# Designing a minibinder for an NTF2 fold immunity protein

The target is an NTF2 fold immunity protein domain-containing protein from Pseudomonadota, possibly just one domain of it.

Target sequence: MENAKEILFKFFDEMYLWNKDAYQYTQENGFSSKTQKVLLSILEPIVKKFCTKKISDRISVKCSEIPKYDKNNLLLERTEEINKNKIAFYIRELNRSKSLYKYTLIYKNGVWLIDRKDWFVEFDNKWEKHYI

Starting binder, 86 residues: SIQDDAVRFSLHYLEKAKQKAAEKGDEFEVQKIQFQQDFLNKTPLSELPLTLLAFYKAYVEELAKNGEIDEEAAQEQLMQMVESFQ

Predicted complex (target, then binder):
Amino acid sequence: MENAKEILFKFFDEMYLWNKDAYQYTQENGFSSKTQKVLLSILEPIVKKFCTKKISDRISVKCSEIPKYDKNNLLLERTEEINKNKIAFYIRELNRSKSLYKYTLIYKNGVWLIDRKDWFVEFDNKWEKHYI
Amino acid sequence: SIQDDAVRFSLHYLEKAKQKAAEKGDEFEVQKIQFQQDFLNKTPLSELPLTLLAFYKAYVEELAKNGEIDEEAAQEQLMQMVESFQ
């Protein structure tokens, strides 16, 4: 049985691979509505595997030459055990933005699932619900 | 440095704009902004002056509009940014 941290970092690995493939596909096929539908169809199973249904409305198809979710460029700064079935992980990007995210996982039906992603908006000094 | 701060501010401004585009379902704008962020992250600081100024100007103007800084402070920050690229 995998713990919450293991689930989160497996999600990062699968999202990293999707981002790499998505960038290559976009370079080869152009950026169009058809391309985005293809990429979304590949992304949706990953999200369904690791995330609650609540996340399904906060998916955005996007890619970059420097792939997102590369765990070598992410730092786990803090872990907050909210209760026995709910944990938050605070993840810092190690790029020029140094953006801070909070991933909240819940234990449901014998498995940890990602339930919420938040971004700390420094200039507003507040957390905002964010897209995967 | 001012350039490091300007790049970081620009990336955060773009992140907020990207979220707003995603909320509207504007998938082309989301990807366009993602590529702009990629450019800001990978390009040497010495090669960024005018593009960065435009993003920094928009950010400073938003702060002034929201009352988080006054207009004179906003103008001074913009002048400091222009001077840093000369």

The binder meets the target mainly through two helices. Helix 1 runs past target Arg96, Ser97, Trp119, Glu122 and His130. Helix 2 follows the target loop from Lys62 to Glu65 and also reaches Phe31 and Arg96.

Every structure and binding effect here is a computed estimate, plausible but never measured. Each candidate carries edits to the baseline, the best binder so far, and is compared with it.

## The two binding helices

Is the interaction with the target likely to be reinforced by K16M and D38H?

No, it is likely to be severely undermined, and no reliable pose emerges. In the baseline, binder Lys16 lies against target Trp119 and forms salt bridges with Asp124 and Glu128, which neutral methionine cannot do. Binder Asp38 hydrogen-bonds to the backbone of target Glu65, where histidine may fit poorly. Either edit could be responsible.

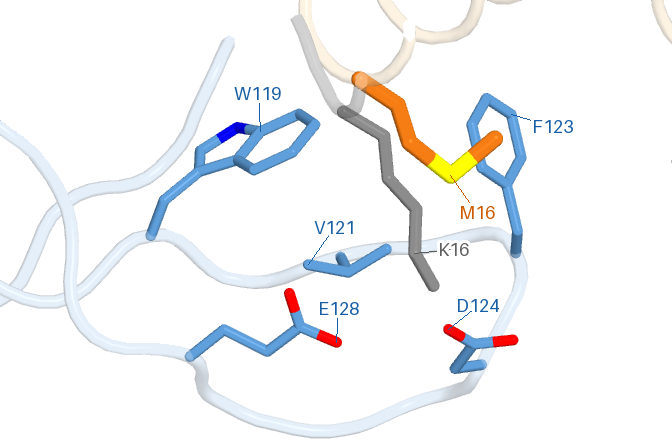
K16M near target Trp119, Asp124 and Glu128, with the old side chain gray, the new one orange and target residues blue. These views use one predicted model apiece and draw its polar contacts as dashes; the text counts only contacts that most of the models share.

If the binder carried Q34K and L45W, would its predicted binding get stronger?

No, it would weaken sharply, leaving no trustworthy pose. Binder Gln34 rests on target Ser64, and Leu45, in a binder loop, rests on target Arg96. Lysine may be repelled by nearby target Lys62 and Lys68, while tryptophan may be too bulky.

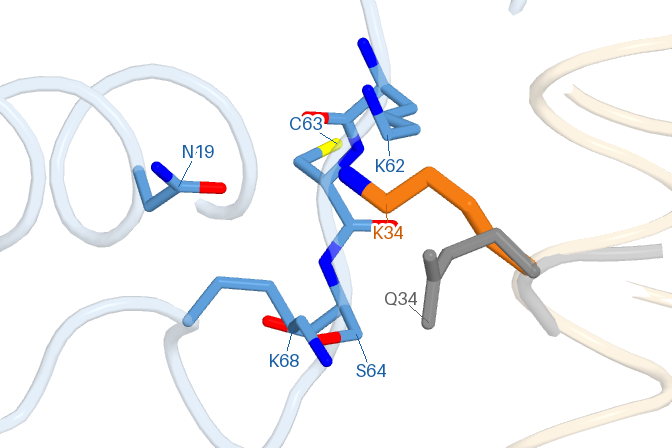
Q34K, laid onto the earlier design's pose, near target Lys62, Ser64 and Lys68.

Would E15R and D38S be expected to help or hurt the interaction?

They would hurt it greatly, with the binder's placement again uncertain. Binder Glu15 lies on target Trp119 and hydrogen-bonds to His130, and arginine reverses its charge. Serine at binder position 38 may be too short to reach the target Glu65 backbone.

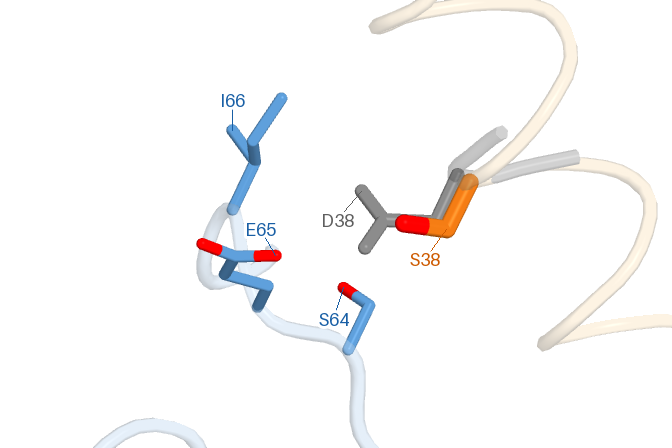
D38S, laid onto the earlier design's pose, beside target Ser64, Glu65 and Ile66.

State whether F35G, L40A, L48N and Y59V together are predicted to be favourable or unfavourable for binding.

Neither; they look neutral, and the baseline stays. Binder position 35 gives up target Tyr23, position 59 gives up Phe123, and position 48 loses a faint touch on Arg96. Binder Ala40 keeps the backbone hydrogen bond to target Arg96. The lost packing may be dispensable, or offset as binder Tyr13 meets target Phe123.

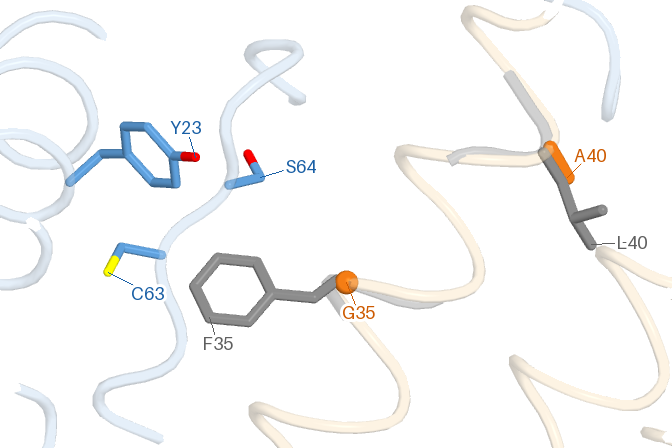
L40A and F35G, with target Tyr23, Cys63 and Ser64.

Predict the consequence of H12Q and F28A for target engagement.

Probably no real change, so neither edit is kept. Like histidine, binder Gln12 hydrogen-bonds to the target Ser97 backbone and lies on Trp119, and it adds a hydrogen bond to Glu122. Binder Ala28 sheds most of phenylalanine's packing on target Phe31, Ser32 and Ser33, suggesting that this ring is not essential.

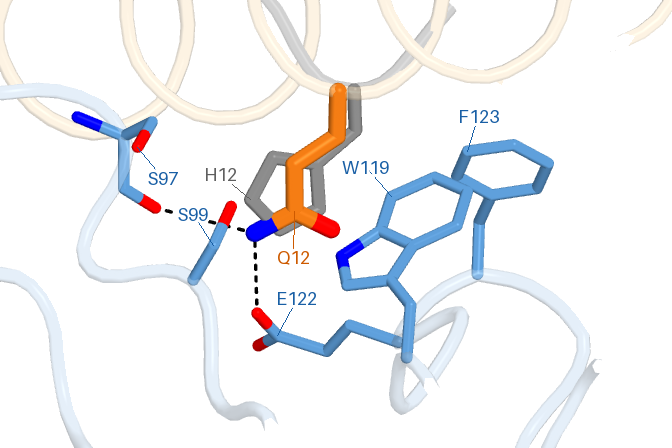
H12Q among target Ser97, Trp119, Glu122 and Phe123.

For the variant with R8K, K18E, A22L and N41L, indicate the direction of any predicted change in binding.

Upward: modelled binding improves, and this candidate becomes the baseline. Binder Lys8 preserves the salt bridge to target Glu122. Binder Glu18 replaces a lysine lying against target Lys62, turning like charges into a salt bridge.

Binder Leu22 extends alanine's packing on target Tyr131 to Ser60. Binder Leu41 trades asparagine's hydrogen bond to the target Arg96 backbone for packing on Ile66 and Asn95. Better charge pairing and fuller packing plausibly contribute, though no edit is tested alone.

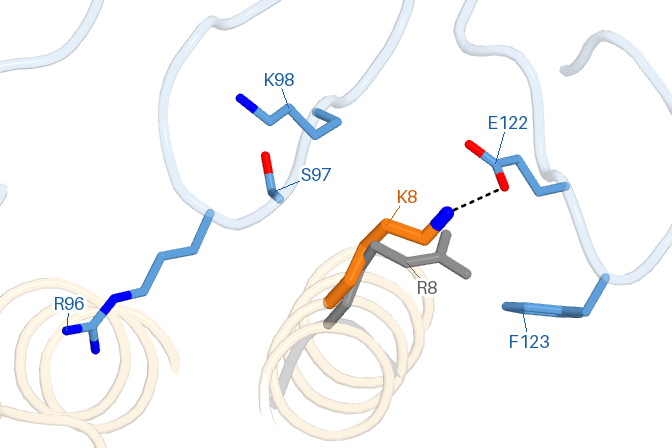
R8K near target Ser97, Lys98 and Glu122.

## Around target Ser97 and Phe123

Is the interaction likely to be reinforced by L11F and Q34F?

No, it is likely undermined. Binder Phe11 covers target Arg96 and Ser97 as leucine does, but neighbouring binder His12 loses its hydrogen bond to the Ser97 backbone. Binder Phe34 spreads along the target's Lys62 loop while giving up glutamine's hydrogen bond to Lys68. Extra bulk apparently does not repay these polar losses.

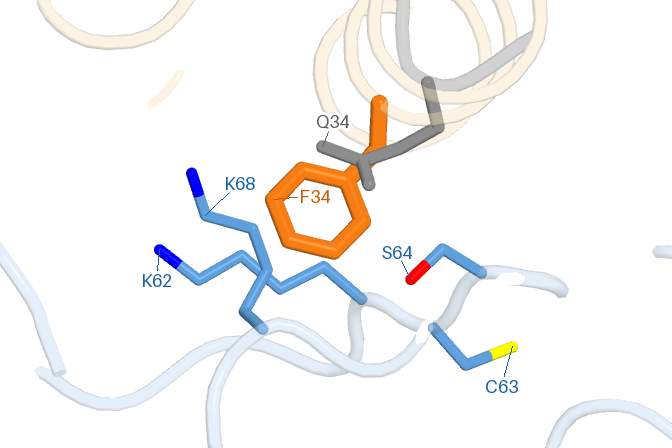
Q34F beside target Lys62, Cys63, Ser64 and Lys68.

If the binder carried Y56F and A64L, would its predicted binding get stronger?

Yes, it would, and both edits join the baseline. In binder helix 3, Leu64 reaches target Phe123, which alanine does not, and binder Phe9 regains contact with that ring. Position 56 has no lasting target contact before or after. Hydrophobic cover for Phe123 is the likelier explanation, although Y56F could act indirectly.

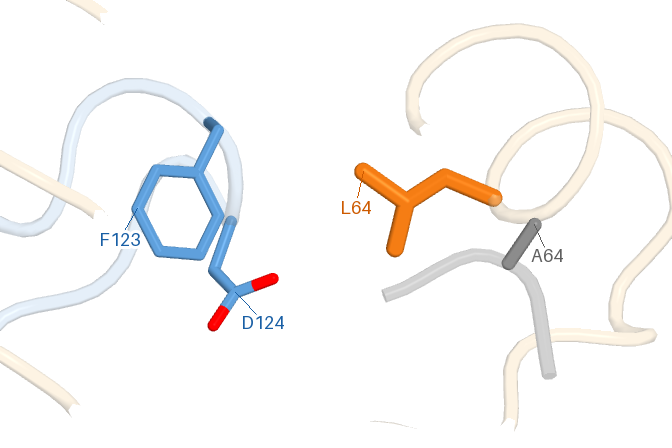
A64L near target Phe123 and Asp124, with the old binder laid onto the new pose.

Would V7I and H12Q be expected to help or hurt the interaction?

They would hurt it. Binder Ile7 presses on target Arg96, which valine only grazes, but binder Leu41 and Leu45 lose contacts with that arginine. Binder Gln12 keeps the target Ser97 backbone bond and hydrogen-bonds to Glu122, yet lacks histidine's packing on Phe123. Since H12Q appears in a neutral candidate earlier, the cost may come from V7I or the changed surroundings.

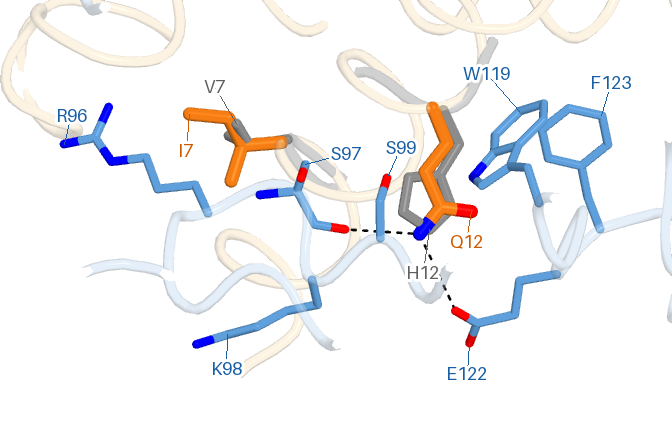
H12Q and V7I, with target Arg96, Ser97, Trp119, Glu122 and Phe123.

## The target loops and neighbouring Phe31

State whether V7K and D38V are predicted to be favourable or unfavourable for binding.

Strongly unfavourable. Binder Lys7 brings positive charge toward target Arg96 and holds no contact. Binder Val38 only skims target Ser64, Glu65 and Ile66, and its side chain cannot hydrogen-bond to the Glu65 backbone. Histidine, serine and valine at position 38 all accompany large predicted losses, which points to aspartate's importance, though each comes with another edit.

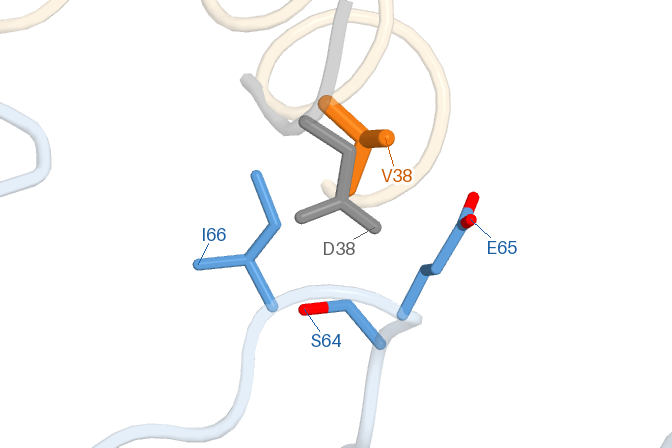
D38V beside target Ser64, Glu65 and Ile66.

Predict the consequence of E23D and Q31K for target engagement.

Probably much weaker engagement. Binder Asp23 exchanges packing on target Tyr131 for a hydrogen bond to it and a salt bridge with Arg58. Binder Lys31 still touches target Phe31 but loses glutamine's hydrogen bond to the Cys63 backbone. The salt bridge from binder Glu18 to target Lys62 also disappears, so weakened anchoring on this loop may outweigh the gains.

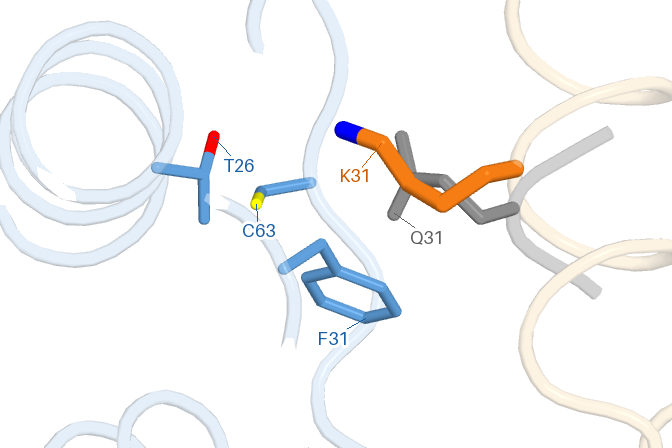
Q31K near target Thr26, Phe31 and Cys63.

For the variant with V7M and F28E, indicate the direction of any predicted change in binding.

Downward: modelled binding deteriorates. Binder Met7 sits more firmly on target Arg96 than valine does, and binder Glu28 brushes target Phe31 just as the baseline's phenylalanine does. With no evident contact lost, the interface offers no clear explanation.

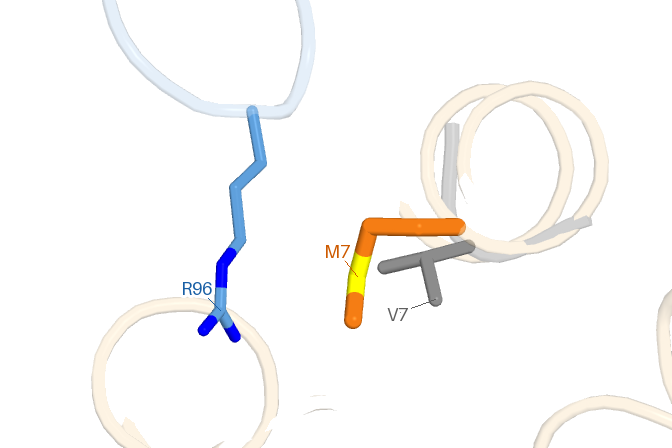
V7M beside target Arg96.

Is the interaction likely to be reinforced by L41D and L64A?

No, it is likely undermined. Binder Asp41 loses leucine's packing on target Ile66 and Asn95 and the backbone hydrogen bond to Arg96, forming no salt bridge in return. Binder Ala64 falls short of target Phe123. The result fits a need for hydrophobic bulk at one or both sites.

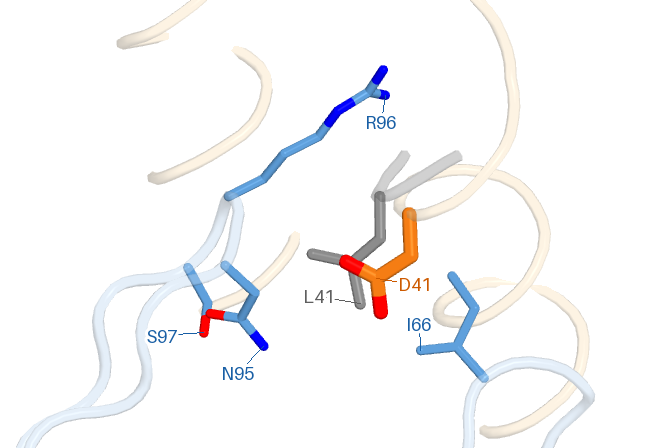
L41D among target Ile66, Asn95, Arg96 and Ser97.

If the binder carried F28M and L40F, would its predicted binding get stronger?

No, it would weaken instead. Binder Met28 packs better on target Phe31, while binder Phe40 keeps only the backbone bond to Arg96 that leucine and alanine also make. Elsewhere, binder Tyr13, Glu23 and Leu45 slip off target Phe123, Tyr131 and Arg96, respectively. The larger ring may disturb the binder's own packing.

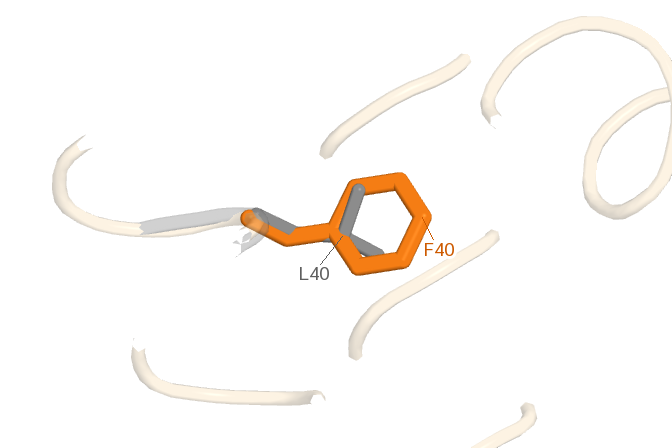
L40F, with no target residue close enough to be drawn.

## Helix 1 and its supporting contacts

Would H12R and M81L be expected to help or hurt the interaction?

They would hurt it badly. Binder Arg12 bonds to the backbone of target Ser97 and Lys98 and pairs with Glu122, but binder Lys8 loses its own bridge to that glutamate. Arginine also approaches positively charged target Arg92 and lacks histidine's packing on Trp119 and Phe123. Binder position 81 stays off the interface, making H12R the likelier cause.

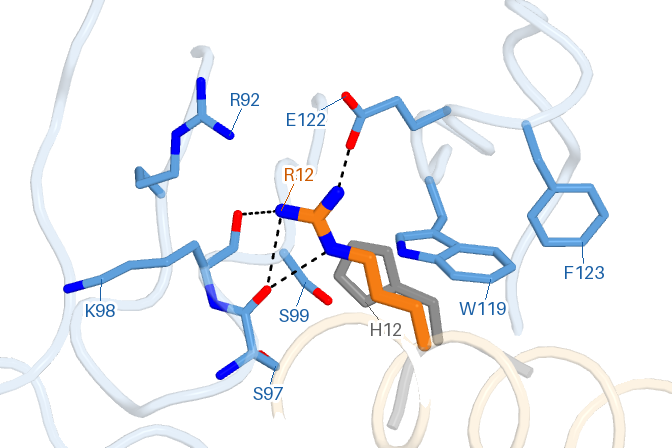
H12R among target Arg92, Ser97, Lys98, Trp119, Glu122 and Phe123.

State whether K8P, Y13P, Q31S and L41F are predicted to be favourable or unfavourable for binding.

Very unfavourable, with no dependable pose. The prolines probably disrupt helix 1, and they replace side chains that meet target Glu122 and Phe123. Binder Ser31 may not reach the target Cys63 backbone, and binder Phe41 may crowd target Ile66 and Asn95. These effects cannot be separated.

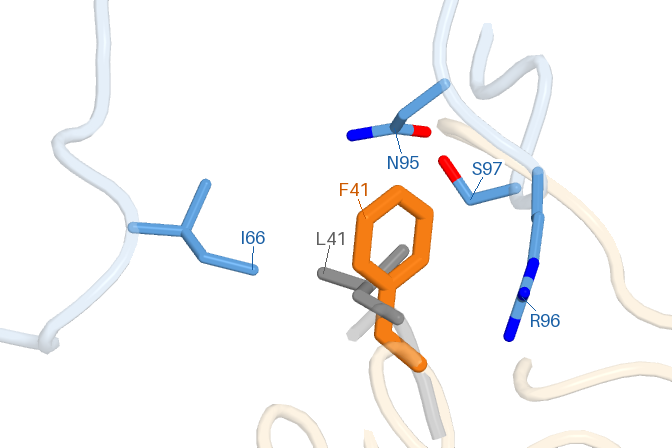
L41F, laid onto the earlier design's pose, near target Ile66, Asn95 and Arg96.

Predict the consequence of V7F, L11A, L22K and L64P for target engagement.

Probably far weaker engagement. Binder Phe7 now covers target Arg96 and Ser97, but Ala11 lets go of both, and binder His12 loses its Ser97 backbone bond. Binder Lys22 retains packing on target Ser60 and Tyr131 and adds a hydrogen bond to Ser60. Binder Pro64 abandons target Phe123 and may distort helix 3. The losses seem to dominate.

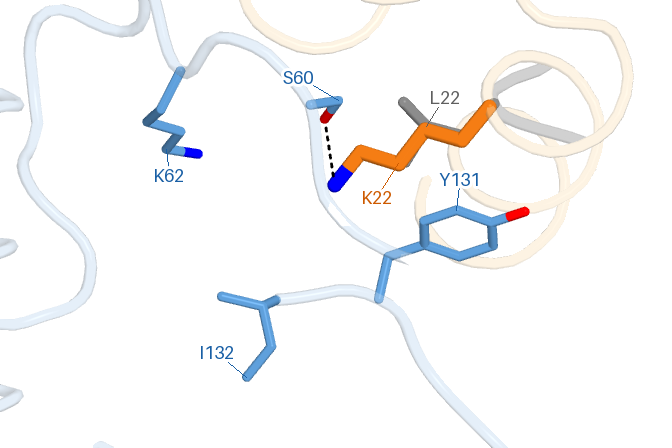
L22K near target Ser60, Lys62 and Tyr131.

## What this target wants from a binder

The best design carries R8K, K18E, A22L, N41L, Y56F and A64L. It is predicted to bind far better than the start, with a confidently modelled interface.

Final binder: SIQDDAVKFSLHYLEKAEQKALEKGDEFEVQKIQFQQDFLLKTPLSELPLTLLAFFKAYVEELLKNGEIDEEAAQEQLMQMVESFQ

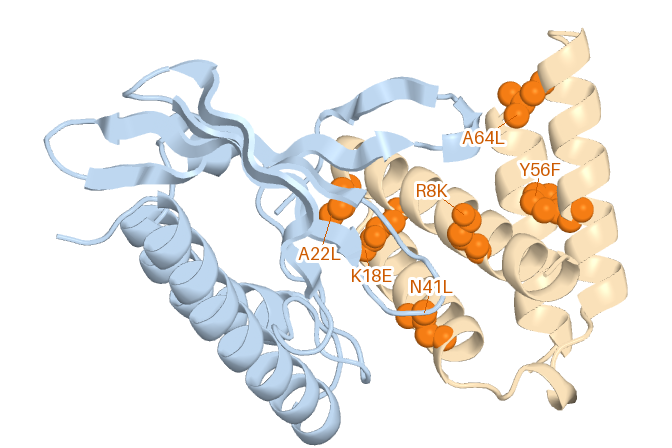
The final complex, with the target pale blue, the binder pale orange and side chains that differ from the start as orange spheres.

Because edits come in groups, preferences at single positions are inferences. On binder helix 1, the predictions favour positive residues at 8 and 16, facing target Glu122, Asp124 and Glu128, and glutamate at 18, facing Lys62. Binder His12 suits the site between target Ser97 and Trp119, with glutamine sometimes tolerated. Binder Glu15 supplies hydrogen bonds to target Ser99, Tyr101 and His130.

On helix 2, they favour Gln31 and Asp38 for bonding to the backbone of target Cys63 and Glu65, with glutamine retained at 34. Leucine suits the packing sites: binder position 11 on target Arg96 and Ser97, 22 on Tyr131, 41 on Ile66, and 64 on Phe123.

The predictions argue against prolines in the helices, positive charge near target Lys62 or Arg92, larger residues at binder position 7, and new contacts gained at the expense of hydrogen bonds to the target's backbone.